Tuning an antibody against peptidase M15A

A lone tryptophan sits in the last strand of peptidase M15A from Bacillota, between an arginine and a lysine. An antibody Fv is modelled against this stretch and its neighbouring loops. All structures and binding outcomes here are computed, with no measurement behind them.

Target: MNNIQISKNFKLKEFQCGDGGYQVRLDSQVLKKLQELREQTGRPVLINSGYRTPSYNQQVGGSPRSQHLLGKAADIMVPGMELESLARVAEGIGFGGIGIYRTFIHVDVRSEKVRWKG

Starting design: VH: EVQLQQSGPGLVKPSQTLSLTCAISGDSVSTGGIAWNWIRQSPSRGLEWLGRTVYKLKWQNDYAVSVKSRITINPDTSKNQFSLQLNSVTPEDTAVYYCARETGESGYDKGPHALGVWGQGTMVTVSS VL: QAVVTQPASVSGSPGQSITISCTGTSSNIGEYYQVSWYQQHPGKAPKLIIYENKYRASGISYRFSGSKSGNTASLTISGLQAEDEANYYCSSYDGEISFGGGTKVTVL

Computed backbone of the complex, before any changes:
Amino acid sequence: MNNIQISKNFKLKEFQCGDGGYQVRLDSQVLKKLQELREQTGRPVLINSGYRTPSYNQQVGGSPRSQHLLGKAADIMVPGMELESLARVAEGIGFGGIGIYRTFIHVDVRSEKVRWKG
Amino acid sequence: EVQLQQSGPGLVKPSQTLSLTCAISGDSVSTGGIAWNWIRQSPSRGLEWLGRTVYKLKWQNDYAVSVKSRITINPDTSKNQFSLQLNSVTPEDTAVYYCARETGESGYDKGPHALGVWGQGTMVTVSS
Amino acid sequence: QAVVTQPASVSGSPGQSITISCTGTSSNIGEYYQVSWYQQHPGKAPKLIIYENKYRASGISYRFSGSKSGNTASLTISGLQAEDEANYYCSSYDGEISFGGGTKVTVL
Repeated sequence: MNNIQISKNFKLKEFQCGDGGYQVRLDSQVLKKLQELREQTGRPVLINSGYRTPSYNQQVGGSPRSQHLLGKAADIMVPGMELESLARVAEGIGFGGIGIYRTFIHVDVRSEKVRWKG
Repeated sequence: EVQLQQSGPGLVKPSQTLSLTCAISGDSVSTGGIAWNWIRQSPSRGLEWLGRTVYKLKWQNDYAVSVKSRITINPDTSKNQFSLQLNSVTPEDTAVYYCARETGESGYDKGPHALGVWGQGTMVTVSS
Repeated sequence: QAVVTQPASVSGSPGQSITISCTGTSSNIGEYYQVSWYQQHPGKAPKLIIYENKYRASGISYRFSGSKSGNTASLTISGLQAEDEANYYCSSYDGEISFGGGTKVTVL
């Protein structure tokens, strides 16, 4: 279920909630910018977390106002690429929110430019 | 309104274990994603973060590198408390100890890492 | 370890504005680092006043404002009042919370 190609390099399933269900939401700007990021890095982009249901978001300690609840965010990594370098690529593509965590970066399409360490 | 009430002995002998408890009212220690912290303050080192415990699918602890080998922070869901144990204390561990809750006021998808509610403080002296 | 630096003291007269600096490097105060500010009166616990560089904590007067530029975060207290006399600490986060050494504000 959700095994549907939605861009050159991404399937809808990659963005579904990580709770073992099949619920998914994905804002078109997230998909567009992630496809651009894939093309600029030339490397596979792994989606660690996409859409989160409200209950799953609470379980993982996510913010009640998380962009993941709206399908407007993704937690990503690119194997073999330093997270600060990946964050700089995401900055150039124009993601609004960018957070650097220990093993991944968070990207989202909020209108305000926001940067943080997680 | 969230409130934190500390308890524990104010005098500890060198080489023993410092043990403090922080009781929570107005919230649950197991509230997902809310971290519960210990901080200390001394004239020589100022404010010093020691560590935190947080529930995210499981209990996760983070400790300051300076005390990581000696510290344990434990939640107790049945009593709605969390504790600090600091082993093998020396006079350099003399300080006022605080527990603190991370603020729930956060930007979307970022942890504030800011300490919004503090306990009253417990003066702990390490002396023979 | 203290990775951020504050002046030891700042003073001002009632009604004036003062600014307290919190200075670091690109690796602890730069764009990806969030700064908080705490107020501490003698014998009391610290109280959060500013988080995420610029947002006031609940119940904090609009006289307190925070900003960050380059590797320096700033806390500004406008309309200085006697009760603002206290110690002020900045903090940053990079896997651990690090506090500045504190700034004593004296109201003349």

Numbering is sequential along each chain. Antibody residues are marked VH or VL, and all others belong to the target. Each mutant is compared with the parent, the best design so far.

Problem: VL D94, in CDR-L3, forms a salt bridge with K117. Is there any binding benefit from VL D94Q?

Solution: None; it is a predicted liability. Glutamine makes no steady contact, probably because a neutral amide cannot replace the charge attraction. The parent stays.

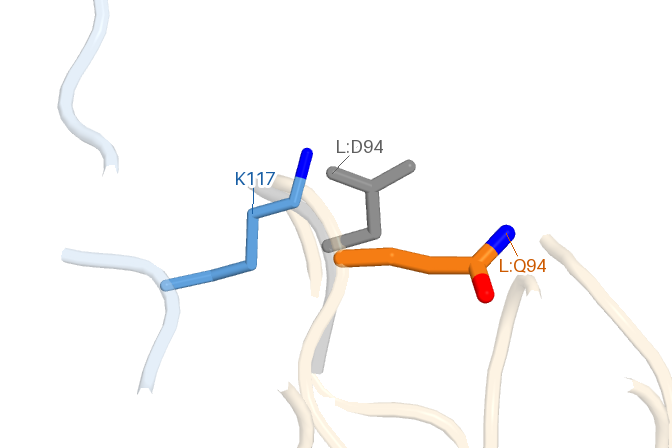
VL D94Q beside target K117, with the old side chain gray, the new one orange and target residues blue. The close-ups each come from a single predicted structure, whose polar contacts are dashed; the text counts only contacts that most of the models share.

Problem: VH Y108, in CDR-H3, grazes W116. VL Y32, in CDR-L1, lies against E91, I98, I100, R115, W116 and K117, hydrogen-bonding to E91 and, backbone to backbone, to K117. Is VH Y108E + VL Y32K a stronger or weaker candidate?

Solution: Far weaker, the model suggests, and no reliable pose emerges. Putting a charge against the isoleucines may be costly, but this pair cannot separate the mutations.

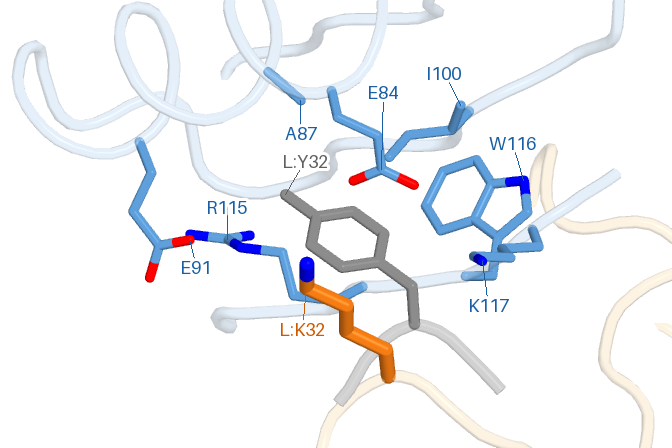
VL Y32K with target E91, I100 and R115 to K117.

Problem: VL K54, in CDR-L2, has no lasting target contact. With VL K54R, is the complex more or less stable?

Solution: About equally stable, as predicted. Arginine keeps the charge and also finds no steady partner. VH Y108 gains contact with R110, but the parent stays.

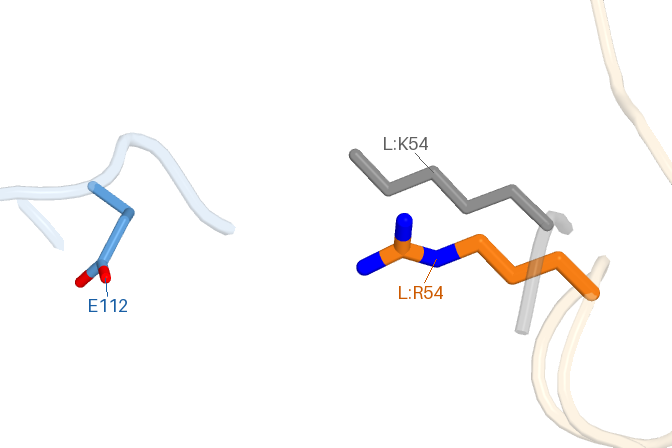
VL K54R near target E112.

Problem: VL Y32 rests on I98 and I100, while VL K54 is unengaged. Does VL Y32E + VL K54H strengthen, weaken or preserve binding?

Solution: It weakens it greatly, by this estimate, leaving no dependable pose. Glutamate would bring negative charge to a hydrophobic patch beside E91, a plausible cause, though the histidine is not tested alone.

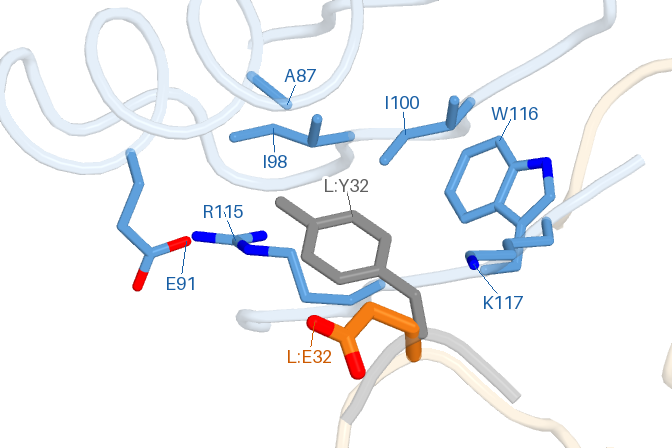
VL Y32E with target E91, I98, I100 and R115 to K117.

Problem: VH Y108 only brushes W116. Does VH Y108I offer any binding benefit?

Solution: No predicted benefit, and no harm. Isoleucine contacts R65, Q67 and R110, and its backbone hydrogen-bonds to R110. These additions bring no clear gain, so the tyrosine stays.

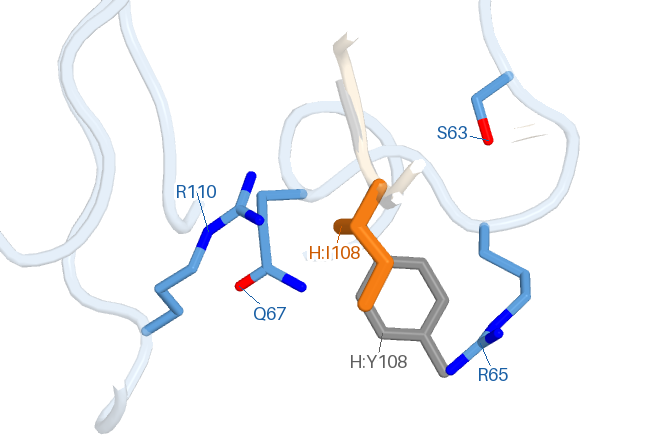
VH Y108I with target S63, R65, Q67 and R110.

Problem: In CDR-H3, VH K110 leans on V114 and W116, and VH H113 skims K117 and G118. Would VH K110P + VH H113F make a stronger or weaker candidate?

Solution: Weaker, it seems from the prediction. Proline meets Y101 and makes backbone hydrogen bonds with Y101 and W116, while phenylalanine finds no steady contact. VH G107 gains a backbone bond to R110 and VH Y108 settles on V114 and W116, but VH D109 loses its bond to the Q67 backbone. The loop appears to rearrange unfavourably.

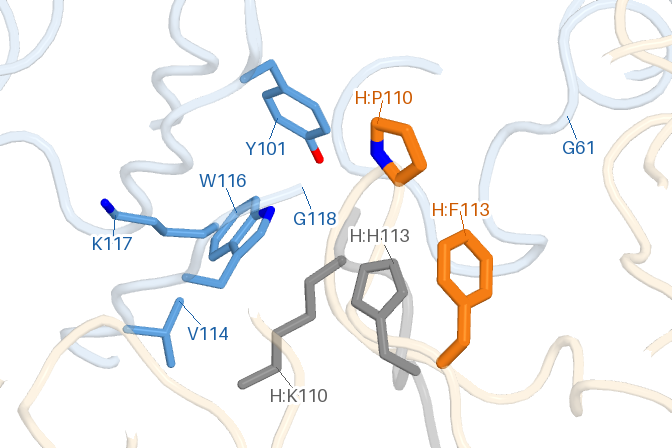
VH K110P + VH H113F with target Y101, V114 and W116 to G118.

Problem: If VH K110P alone replaces the lysine lying on V114 and W116, is the complex more or less stable?

Solution: Less stable, in the model. Proline touches Y101 and G118, and VH D109 again loses its Q67 bond. Proline is thus enough to do harm, perhaps by restricting the loop's backbone.

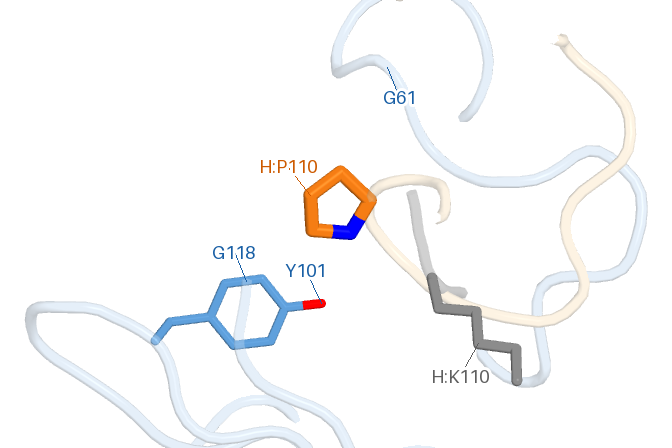
VH K110P with target G61, Y101 and G118, the old binder laid onto the new pose.

Problem: VL Y33, in CDR-L1, lies against K117. What is the best estimate for binding with VL Y33E?

Solution: It strengthens, by this estimate. Glutamate keeps the contact and adds a salt bridge, so charge pairing is the likely reason. VL Y93 also now touches K117 and hydrogen-bonds to the G118 backbone, and the VH G107 backbone bonds to S63. This mutant becomes the parent.

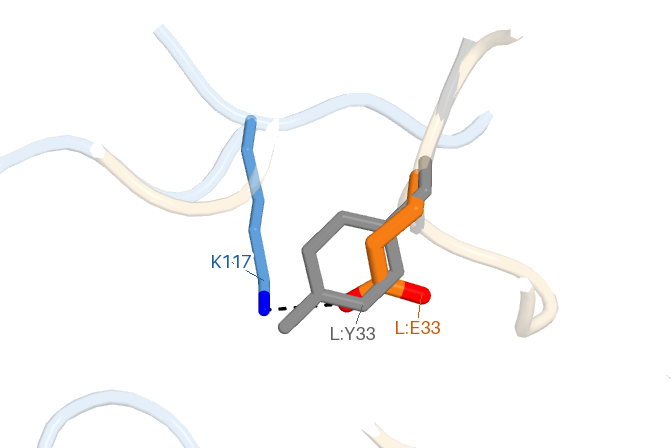
VL Y33E beside target K117.

Problem: VL Y32 still spans E91, the isoleucines and the last strand. Any binding benefit from VL Y32K alone?

Solution: None; it is a large predicted liability, with no trustworthy pose. Lysine could in principle pair with E91, but it apparently cannot replace the ring's broad hydrophobic surface.

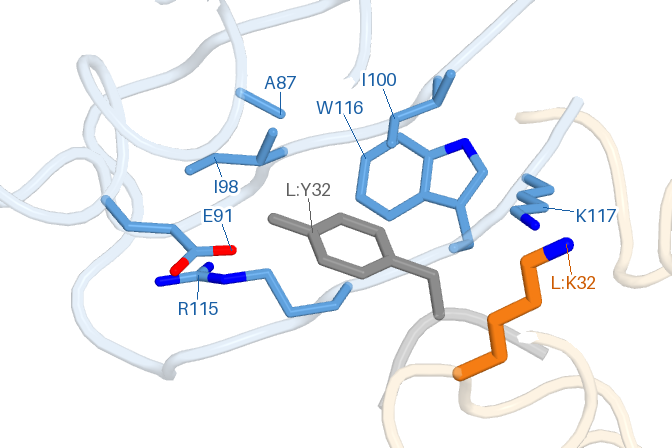
VL Y32K laid onto the earlier pose, with target E91, I98, I100 and R115 to K117.

Problem: VH G111, in CDR-H3, lightly touches Y101, W116 and K117, and VL Y32 covers the isoleucines. Is VH G111F + VL Y32E a stronger or weaker candidate?

Solution: Much weaker, by prediction, and the model cannot place it reliably. Losing the tyrosine may suffice to explain this, although phenylalanine might also crowd the glycine's space.

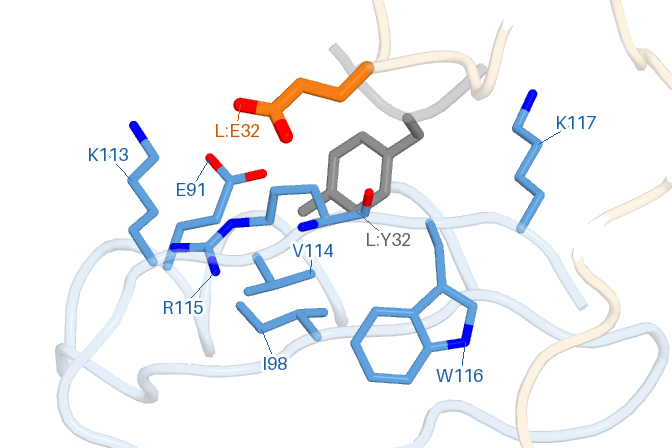
VL Y32E laid onto the earlier pose, with target E91, I98 and K113 to K117.

Problem: VL Y32 bonds to E91 above the isoleucines. VL Y93, in CDR-L3, contacts K117 and G118 and bonds to the latter's backbone. With VL Y32R + VL Y93F, is the complex more or less stable?

Solution: Far less stable, as computed. Arginine leaves the isoleucines and pairs with E84, touching W116 and K117, whose positive charge sits close to its own. Phenylalanine keeps the packing but loses the hydrogen bond. VL Q34 gains a bond to the K117 backbone, while VL E31 loses K113 and R115, and VH G107 loses S63. A new salt bridge seems poor compensation for the vacated patch, though neither mutation is isolated.

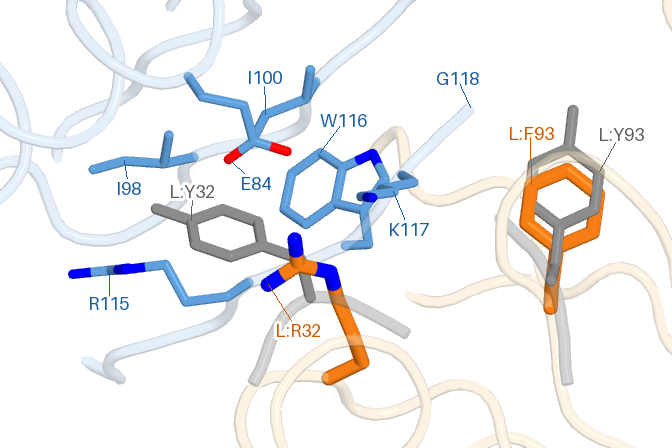
VL Y32R + VL Y93F with target E84, I98, I100 and R115 to G118.

Problem: VL Y32 offers a ring to I98 and I100 and a hydrogen bond to E91. Does VL Y32F strengthen, weaken or preserve binding?

Solution: It preserves it, by this estimate. Phenylalanine loses E91 but touches A87, keeping the remaining packing and the K117 backbone bond. VL E31 gains a salt bridge with R115. The ring evidently matters more than the hydroxyl. The parent stays.

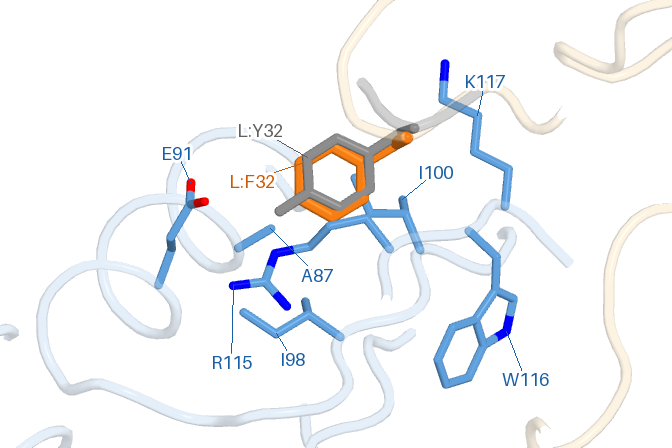
VL Y32F with target A87, E91, I98, I100 and R115 to K117.

Problem: VH G32, in CDR-H1, grazes Q58 and G61, and VH K110 rests on V114 and W116. Is there any binding benefit from VH G32A + VH K110G?

Solution: Yes, a predicted benefit, and both mutations enter the parent. Alanine only brushes Q58, Q59 and G61, glycine has no steady contact, and VH G107 loses its S63 bond. The contacts do not explain the gain. Glycine may allow a loop shape that proline forbids, but neither mutation can be credited alone.

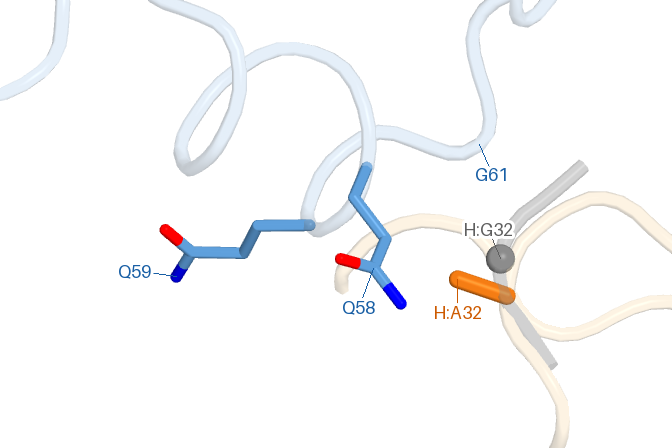
VH G32A with target Q58, Q59 and G61.

Problem: VH D109, in CDR-H3, now bonds through its backbone to Y101, and VL Y32 holds its usual patch. Is VH D109T + VL Y32Q a stronger or weaker candidate?

Solution: Far weaker, the prediction suggests, with no credible pose. Even an uncharged polar residue may be a poor substitute for the ring, although threonine's share is unknown.

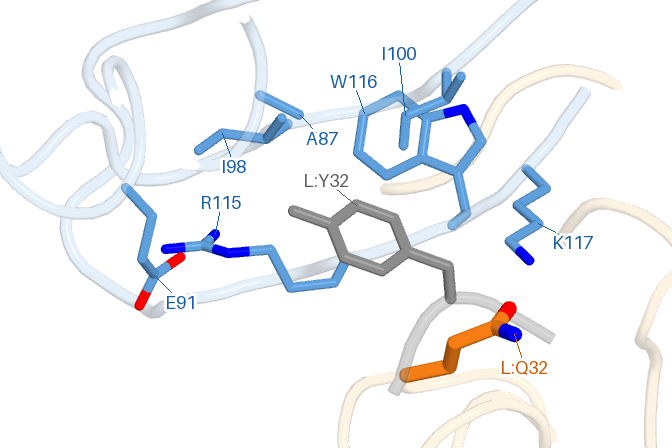
VL Y32Q with target A87, E91, I98, I100 and R115 to K117.

Problem: VH L57, in CDR-H2, lies on Q59 and V60, and VH H113 skims K117 and G118. With VH L57A + VH H113Q, is the complex more or less stable?

Solution: About equally stable in the model. Alanine loses the leucine's contacts and glutamine just reaches K117, suggesting that neither original side chain is essential. The parent stays.

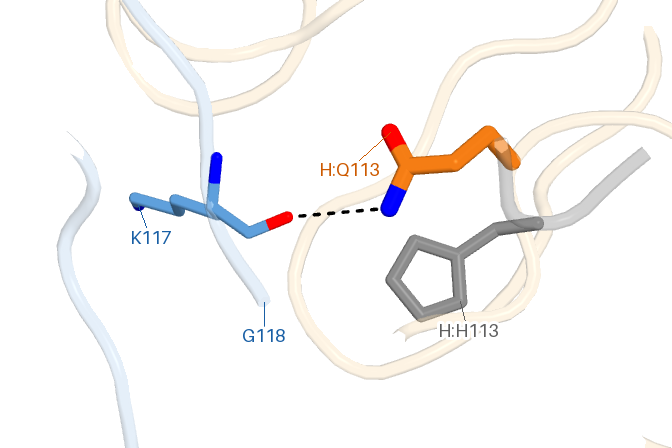
VH H113Q near target K117 and G118.

Problem: VH E102, in CDR-H3, has no steady target contact. Does VH E102K strengthen, weaken or preserve binding?

Solution: It strengthens it, by this estimate, and is kept. Lysine makes no steady contact either, so direct interactions do not explain the result. The charge reversal may influence loop shape or longer-range electrostatics.

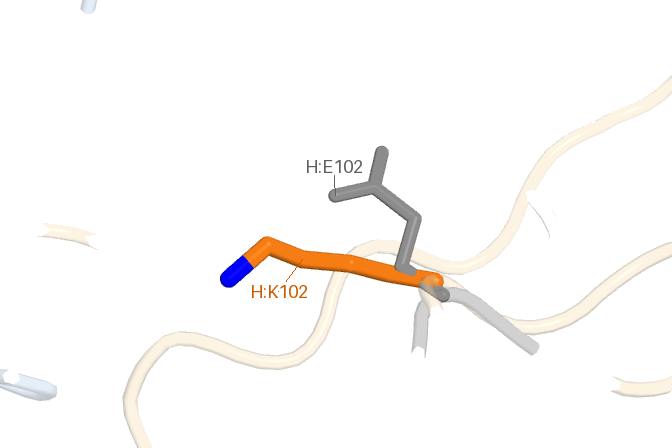
VH E102K, with no target residue close enough to draw.

The best design carries VH G32A + VH E102K + VH K110G + VL Y33E. It is predicted to bind far better than the start, with a confidently modelled interface.

Final design: VH: EVQLQQSGPGLVKPSQTLSLTCAISGDSVSTAGIAWNWIRQSPSRGLEWLGRTVYKLKWQNDYAVSVKSRITINPDTSKNQFSLQLNSVTPEDTAVYYCARKTGESGYDGGPHALGVWGQGTMVTVSS VL: QAVVTQPASVSGSPGQSITISCTGTSSNIGEYEQVSWYQQHPGKAPKLIIYENKYRASGISYRFSGSKSGNTASLTISGLQAEDEANYYCSSYDGEISFGGGTKVTVL

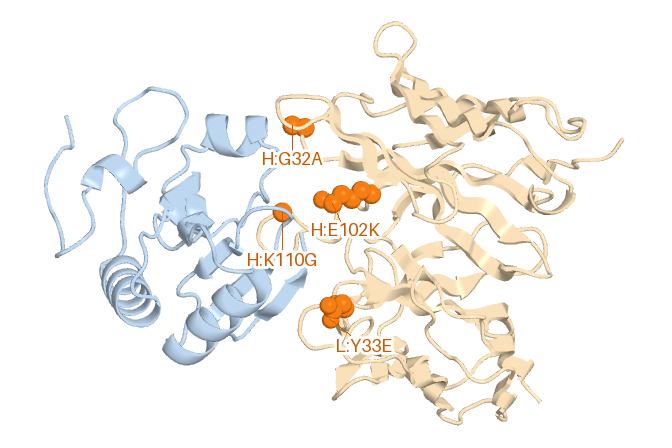
The final complex, target pale blue and binder pale orange, with changed side chains as orange spheres.

Above all, the predictions favor an aromatic ring at VL 32, covering I98, I100 and R115 to K117. Tyrosine and phenylalanine both serve, whereas every mutant with a charged or amide side chain there fares far worse. They also favor acids around K117, at VL 33 and VL 94. In the final model, VL E31 pairs with K113 and R115, while VL Q34 and VL Y93 bond to the target's backbone nearby.

In that model VH D109 pairs with R52 and hydrogen-bonds to S66 and H106, and further salt bridges join VH D62 to R102 and VL K54 to E112, though their individual worth is not established. The predictions favor lysine at VH 102, and glycine at VH 110 together with alanine at VH 32. They tolerate the substitutions tried at VH 57 and VH 113 as a pair, and isoleucine at VH 108. They advise against proline at VH 110, neutralizing VL D94, and trading the VL 32 ring for a possible salt bridge.